# Design review of an antibody Fv against a Sutterellaceae PIN domain protein

The target was a PIN domain DNA-binding protein from Sutterellaceae, or possibly one domain of it. The site was a partly helical surface bordered by loops.

Target sequence: MSPQKIDLINYLEGARFIERPLSVPSCVLDTNVVLDILLFADKNTEPIQQLLASGQLLALGHYDTLYEFADVISRSQFKLTESQIKEKLHAWIKLHWLIKEPLPTVGYCKDHDDDKFFNLAHLCSAQYLISKDKKVLKAKGKAKRFGCIVIKPENLNL

Starting design: VH: QVQLVESGGGVVRPGRSLRLSCAASGFKFEFENMNWVRQAPGKGLEWVAYISAAWEPAYYRDSVKGRFTISRDDSKNTLYLQMNSLRTEDTAVYYCARDPEPNSERPPVNFAMDVWGLGTTVTVSS VL: DIVMTQSPLSLSVTPGEPASISCRSSQSLQRTNVPPPLDWYLQKPGHSPQLLIYLASNRFSGVPDRFSGSGSGTEYTLKISRVEAEDVGVYYCMQFLQFPRTFGQGTKLEIK

This is the structural model for those sequences.
């Protein structure tokens, strides 16, 4: 993974980094929601797209969530050219505000590949974790303990 | 100095095309949202289009959807409005306007349009 | 679309006297923990518009303290405590709760 890791670090040069605290609401986007926004233009994400586009809701990201996104969109089922993958990685960077700190490794989900979204939300005191994944949604009680609402994109209302 | 300068206006017949440009200087253009706003002669302000700095989604007023395309080239610090199938009712002064994103160095508020250009005039007539 | 309705559309004021401009939205602009997404602009004769008030009540940098904004829900007001000759122009409210963004019709302020 060294060549892909090096390439992704170069994209961080264009990234926006947050300082805390924020008075604008913030969220963590599960990869399936990011795909709906950036690749599929899914109408169920239209309400959160307008909030994100206008700066009324801030999406939080981390290298670990960028890495998952890059891995997913590189799979052959999406049929993306190298140029298209680069375009989507730039779009991912423009969509998110990034955190530099390493993420904790606390367990939340049966599928521990999803723990990074909860750990990012906890570290940043994000108000929302937005996902369509039933396994992520089933762990909403654990997120509530640190004040984060786990919710589907179509159900979010500020 | 923070500055926006529009260009590309002119006189054209209905059905023709024009491309407006807005050159930005004095700020990090790639981090800011942008608007086009127009004003017909003797009329009020009318919002036309918006492009986000965040993955670049674009939004339009209904009367220009499918005819106008807003775009940005962050490497050139330039905002564009491609206007196709122009109509007489598109006659206006066109302004570009900055819409700053929240950031960590100021109150996390969303200003609608804090910096405006001088405008460029588009006249659509036979 | 959210319709913004300004009142009055024209206002003639003696210098030194107060002025008040109303803006009504066709639906509430209120959100729970965020100020209302409503701005006020002034377009002086022969000039580009300039921001006066953002988020209903915050004065933009360099705007004199005789300007103030207030309101909530569907009703918003711009007040000028003592009108000066430099205040002449057309005042617009604009909502940015949702797209499309929409302006009021404008209120022309003149000196009597």

H: and L: mark the binder's heavy and light chains, and unprefixed residues belong to the target. Numbering is sequential along each chain. All structures and effects on binding were computed from structure predictions, and none was measured.

At the start, CDR-H2 placed H:W55 among I37, L38, Q49, L52, A53, A91 and L95. H:Y50 and H:S52 hydrogen-bonded to the A53 backbone, while H:E56 and H:D74 formed salt bridges with K94. Each round was compared with the reference, the best design up to that point.

1. L:T32K+L:N33K put two lysines into CDR-L1, where L:T32 had grazed L158 and L:N33 had no consistent partner. Introduced into this binder, the pair was a predicted improvement for binding and was carried forward. L:K32 formed a backbone-to-backbone hydrogen bond with L158, and L:K33 brushed Y128, I149 and L158. The heavy chain gained packing on V24, A53 and S54, though H:N110 lost its bond to S54. Because the new bond used backbone atoms, loop placement may have mattered more than charge.

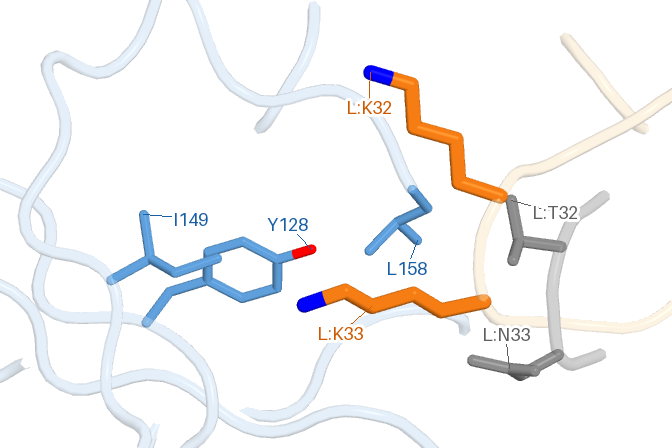
L:T32K+L:N33K near Y128, I149 and L158, with old side chains gray, new ones orange and target residues blue. Only one of the repeated predictions is pictured each time, with dashes for its possible hydrogen bonds; the description keeps to bonds found in a majority of the models.

2. H:Y59T+H:N103D shortened a CDR-H2 tyrosine resting on Q50 and A53 and put a charge at a CDR-H3 position against W97. The variant was predicted to bind far more weakly than the reference. It could not be placed reliably on the target, leaving lost ring packing and a poorly accommodated charge as possible causes.

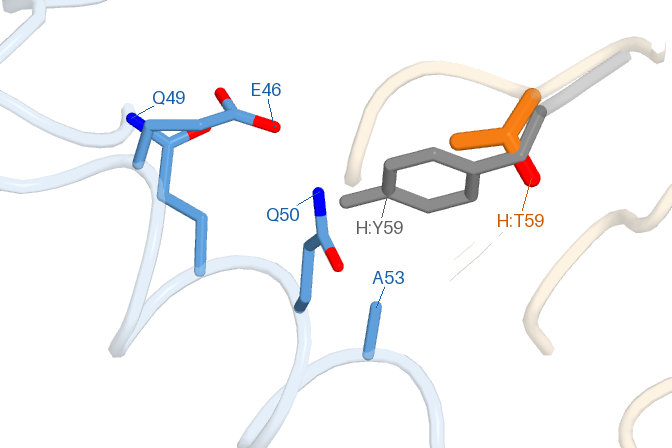
H:Y59T overlaid on the earlier pose, near E46, Q49, Q50 and A53.

3. H:W55Y+H:P102T+L:F99H changed the tryptophan in the hydrophobic patch, a CDR-H3 proline on V24 and G55, and a CDR-L3 phenylalanine on Q50 and S54. The computed verdict was strongly destabilizing for binding. No dependable pose emerged. Tyrosine may have covered the patch less fully, but all three substitutions made packing residues more polar.

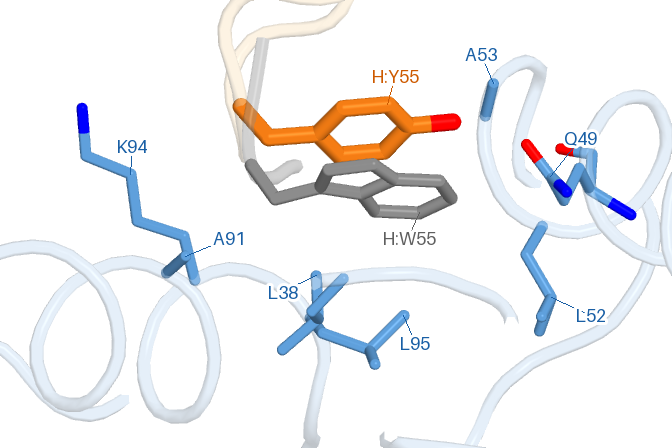
H:W55Y overlaid on the earlier pose, near L38, L52, A91 and L95.

4. H:Y59V+H:F111L replaced the ring on Q50 and A53 and a CDR-H3 ring on V24, G55 and Q56. Together they were a large predicted setback. The binding geometry was uncertain, though smaller aliphatic side chains plausibly offered less packing surface.

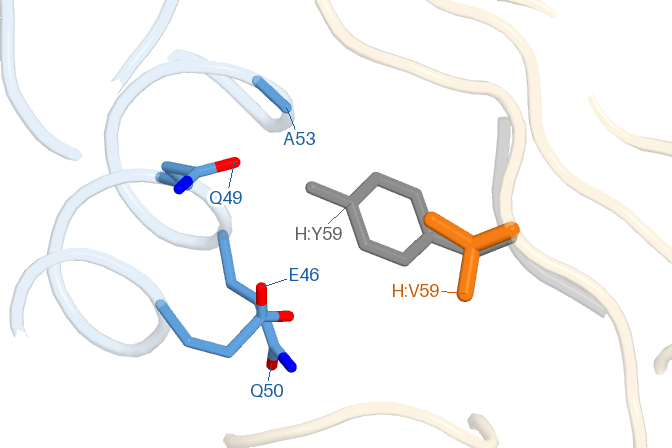
H:Y59V overlaid on the earlier pose, near Q50 and A53.

5. H:Y59R+L:P37V exchanged the same tyrosine for arginine and replaced a CDR-L1 proline that skimmed Q56. This variant was modelled as a much weaker binder than the reference. Without a trustworthy pose, contacts could not explain the result.

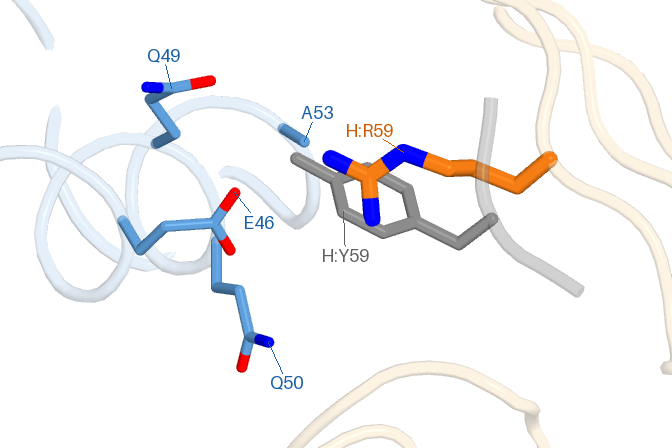
H:Y59R beside E46, Q49, Q50 and A53.

6. H:P57G+H:F111L removed a CDR-H2 proline lying against A53 and the ring on V24, G55 and Q56. The predicted verdict was a severe loss of binding, with no settled placement. Glycine may have loosened the loop, or leucine may have covered too little surface.

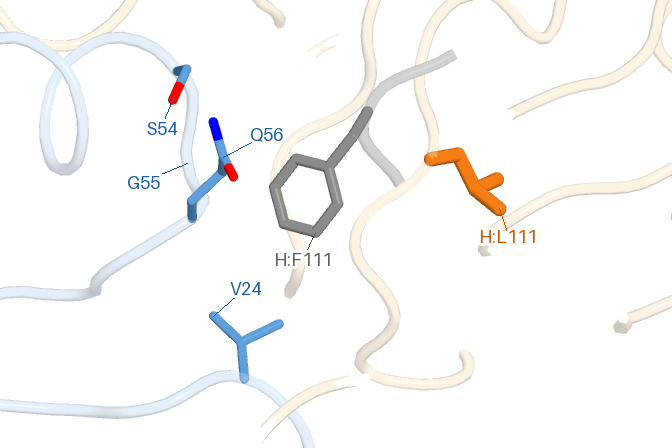
H:F111L beside V24, S54, G55 and Q56.

7. H:P108N+L:V34L+L:L97F enlarged a CDR-L1 valine on P25 and changed two positions that lacked stable contacts in the reference. The set improved predicted binding and became the reference. L:L34 reached Q56 as well as P25, H:N108 grazed S23, and L:F97 remained unengaged. H:V109 also gained packing on V24, and L:K33 on L158. Leucine's longer reach may have helped, but it was not tested alone.

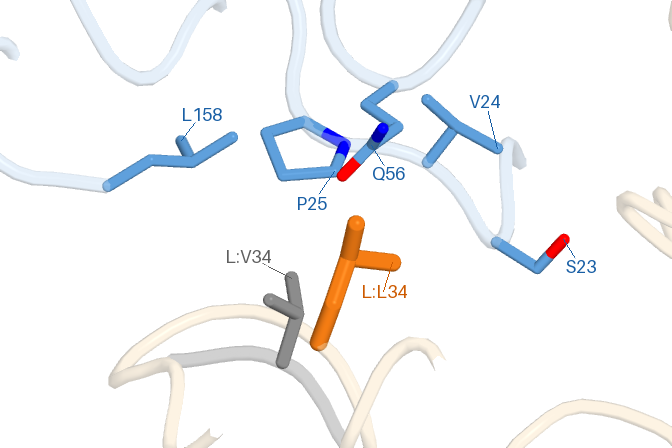
L:V34L beside V24, P25, Q56 and L158.

8. H:A54P+H:Y59F+H:F111T altered a CDR-H2 alanine lightly touching K94 and L95, the tyrosine on Q50 and A53, and the ring on V24, G55 and Q56. The variant was expected to bind far more weakly than the reference. H:F59 kept the tyrosine's packing and H:P54 leaned on K94, but H:T111 had no lasting contact. That made the small, polar threonine the likeliest cause.

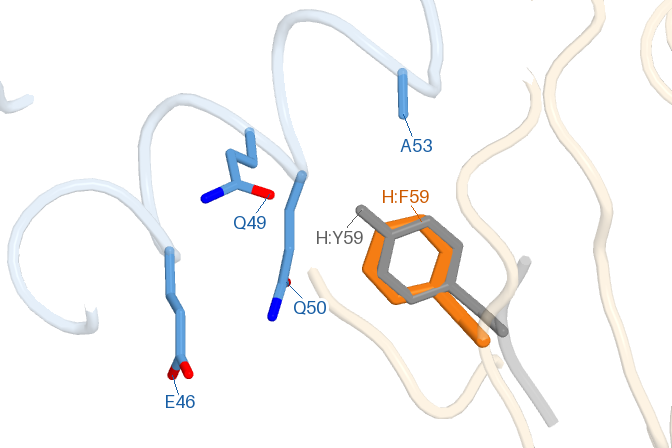
H:Y59F beside E46, Q49, Q50 and A53.

9. H:E56F+H:Y59S removed a carboxylate paired with K94 and the ring on Q50 and A53. The computed verdict was heavily destabilizing for binding, and the pose was unresolved. Phenylalanine cannot form a salt bridge and serine offers little packing, so either could have contributed.

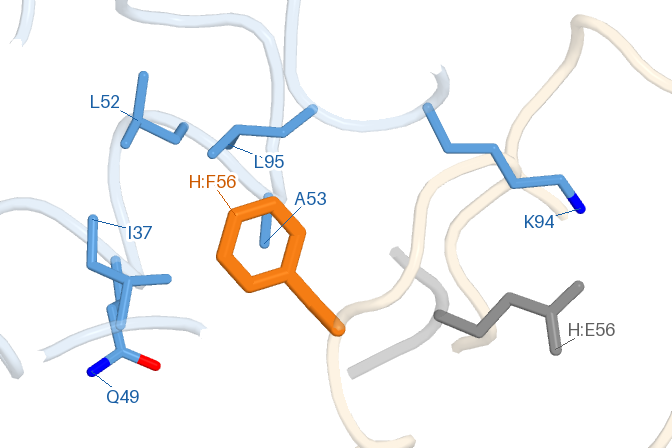
H:E56F near L52, A53, K94 and L95.

10. H:D99T+H:N110G changed two CDR-H3 residues, neither in steady contact with the target. In this binder, the pair was a predicted improvement and was kept. The new residues were equally unengaged, but H:E101 gained packing on W97, H:P102 met G55, and the H:N103 backbone bonded to R20, while H:V109 left V24. The benefit was probably indirect, through a reshaped loop.

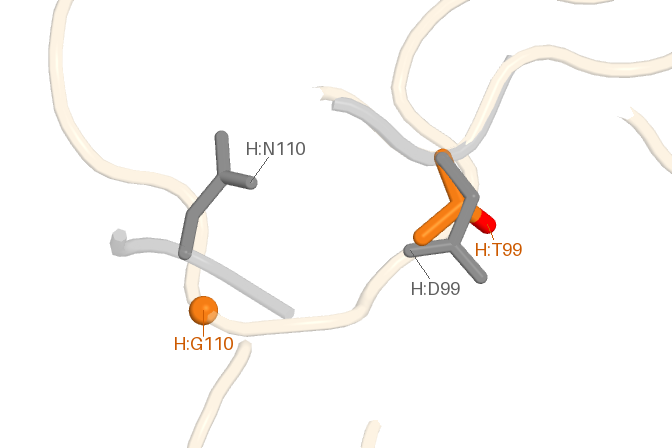
H:D99T+H:N110G, with no target residue near enough to draw.

11. H:P57A+H:N103S+L:F96N replaced a proline grazing A53, an asparagine bonded to R20 and S23 and nestled against L22, L58 and W97, and a CDR-L3 residue on S54 and Q56. The variant was a far weaker predicted binder than the reference. H:A57 still grazed A53, and L:N96 kept the backbone bond to Q56 but left S54. H:S103 retained none of the asparagine's contacts, and H:S52, H:E101 and H:P102 also lost interactions. Serine may have been too short to anchor CDR-H3.

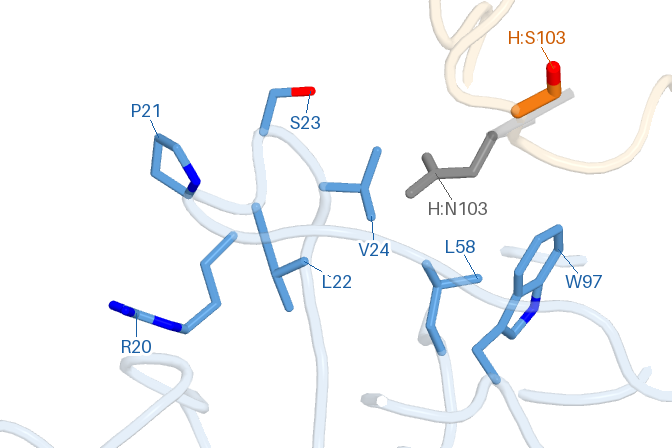
H:N103S near R20, L22, S23, L58 and W97.

12. H:E101F+L:K33V+L:P37K changed a glutamate paired with R16 and resting on W97, a lysine on P25 and Y128, and the proline skimming Q56. The modelled verdict was sharply destabilizing for binding. H:F101 lay against S54, G55, L58 and W97, L:V33 met L158, and L:K37 hydrogen-bonded to Q56. These gains apparently could not offset losing the salt bridge and the hold of H:N103 on R20 and L22.

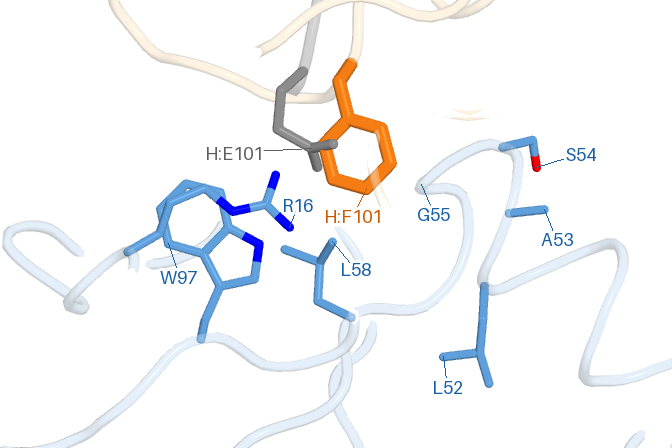
H:E101F near R16, S54, G55, L58 and W97.

13. H:A53W+H:F111L enlarged a CDR-H2 alanine just touching K94 and shrank the side chain on V24, G55 and Q56. The pair was a major setback for predicted binding. H:W53 pressed against R16 and K94, but the H:E56 salt bridge, the H:S52 bond to target A53 and the H:W55 contact with A91 disappeared. The added bulk may have displaced CDR-H2, and H:L111 also failed to reach V24.

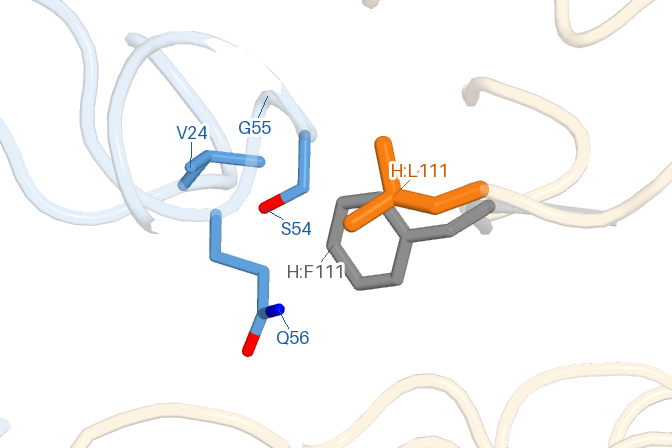
H:F111L with V24, S54, G55 and Q56.

14. H:F111I+L:F99N replaced that same CDR-H3 ring and the CDR-L3 ring on Q50 and S54. The variant was computed to bind much more weakly than the reference. H:I111 held only Q56, L:N99 merely brushed Q50, and H:N103 lost R20, L22 and L58. The two rings may therefore have supported contacts beyond their own.

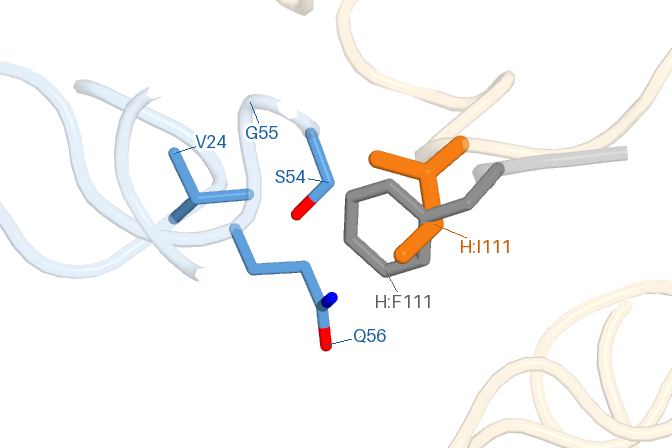
H:F111I beside V24, S54, G55 and Q56.

15. H:N33F+H:Y59W+H:E101V changed a CDR-H1 asparagine grazing A53, the tyrosine on Q50 and A53, and the glutamate on R16 and W97. The predicted verdict was strongly destabilizing for binding. No reliable pose was available to distinguish possible crowding around A53 from loss of the salt bridge.

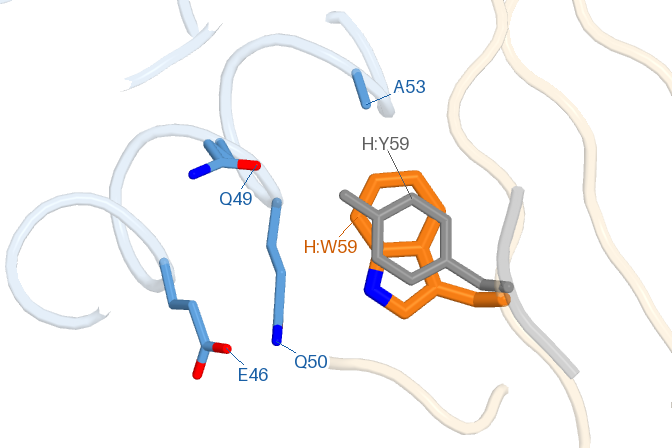
H:Y59W beside E46, Q49, Q50 and A53.

16. H:S104D+L:F96Y replaced a CDR-H3 serine lightly touching R20 and W97 and added a hydroxyl to the ring on S54. The pair was a predicted setback, though milder than the earlier ones. H:D104 formed a salt bridge with R20, and the loop gained hydrogen bonds to S23. However, H:N103 lost R20 and L22, H:P102 left G55, and L:Y96 kept only its backbone bond to Q56. The new charge pair may have pulled CDR-H3 out of a better arrangement.

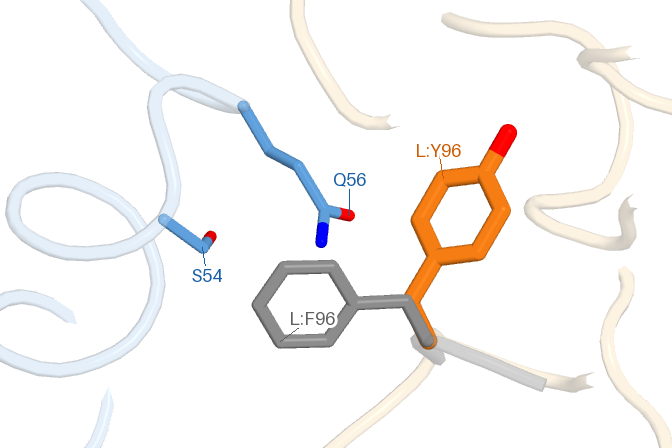
L:F96Y beside S54 and Q56.

The best design came from round 10 and carried H:D99T+H:P108N+H:N110G+L:T32K+L:N33K+L:V34L+L:L97F. It was predicted to bind far better than the start, with a confidently modelled interface.

Final design: VH: QVQLVESGGGVVRPGRSLRLSCAASGFKFEFENMNWVRQAPGKGLEWVAYISAAWEPAYYRDSVKGRFTISRDDSKNTLYLQMNSLRTEDTAVYYCARTPEPNSERPNVGFAMDVWGLGTTVTVSS VL: DIVMTQSPLSLSVTPGEPASISCRSSQSLQRKKLPPPLDWYLQKPGHSPQLLIYLASNRFSGVPDRFSGSGSGTEYTLKISRVEAEDVGVYYCMQFFQFPRTFGQGTKLEIK

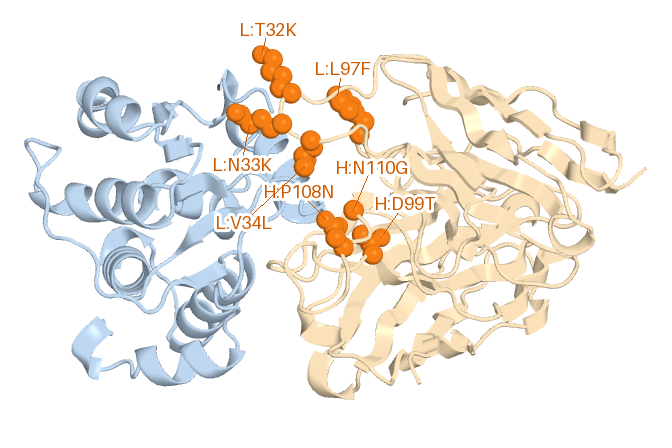
The final complex, with the target pale blue, the binder pale orange and side chains that differ from the start as orange spheres.

The predictions favored a binder built around aromatic packing: H:W55 in the hydrophobic patch, H:Y59 on Q50 and A53, H:F111 across V24, G55 and Q56, and L:F96 and L:F99 on S54. They also favored keeping hydrogen-bond donors at H:50 and H:52, asparagine at H:103, and acids facing K94 (H:E56, H:D74) and R16 (H:E101). Predicted gains came from lightly engaged positions, with lysines and leucine at L:32 to L:34, threonine at H:99 and glycine at H:110. Every combination that replaced H:Y59 or H:F111 fared far worse, although no substitution was tested alone. The predictions likewise argued against added bulk at H:53 and against new contacts made at the expense of those around H:N103.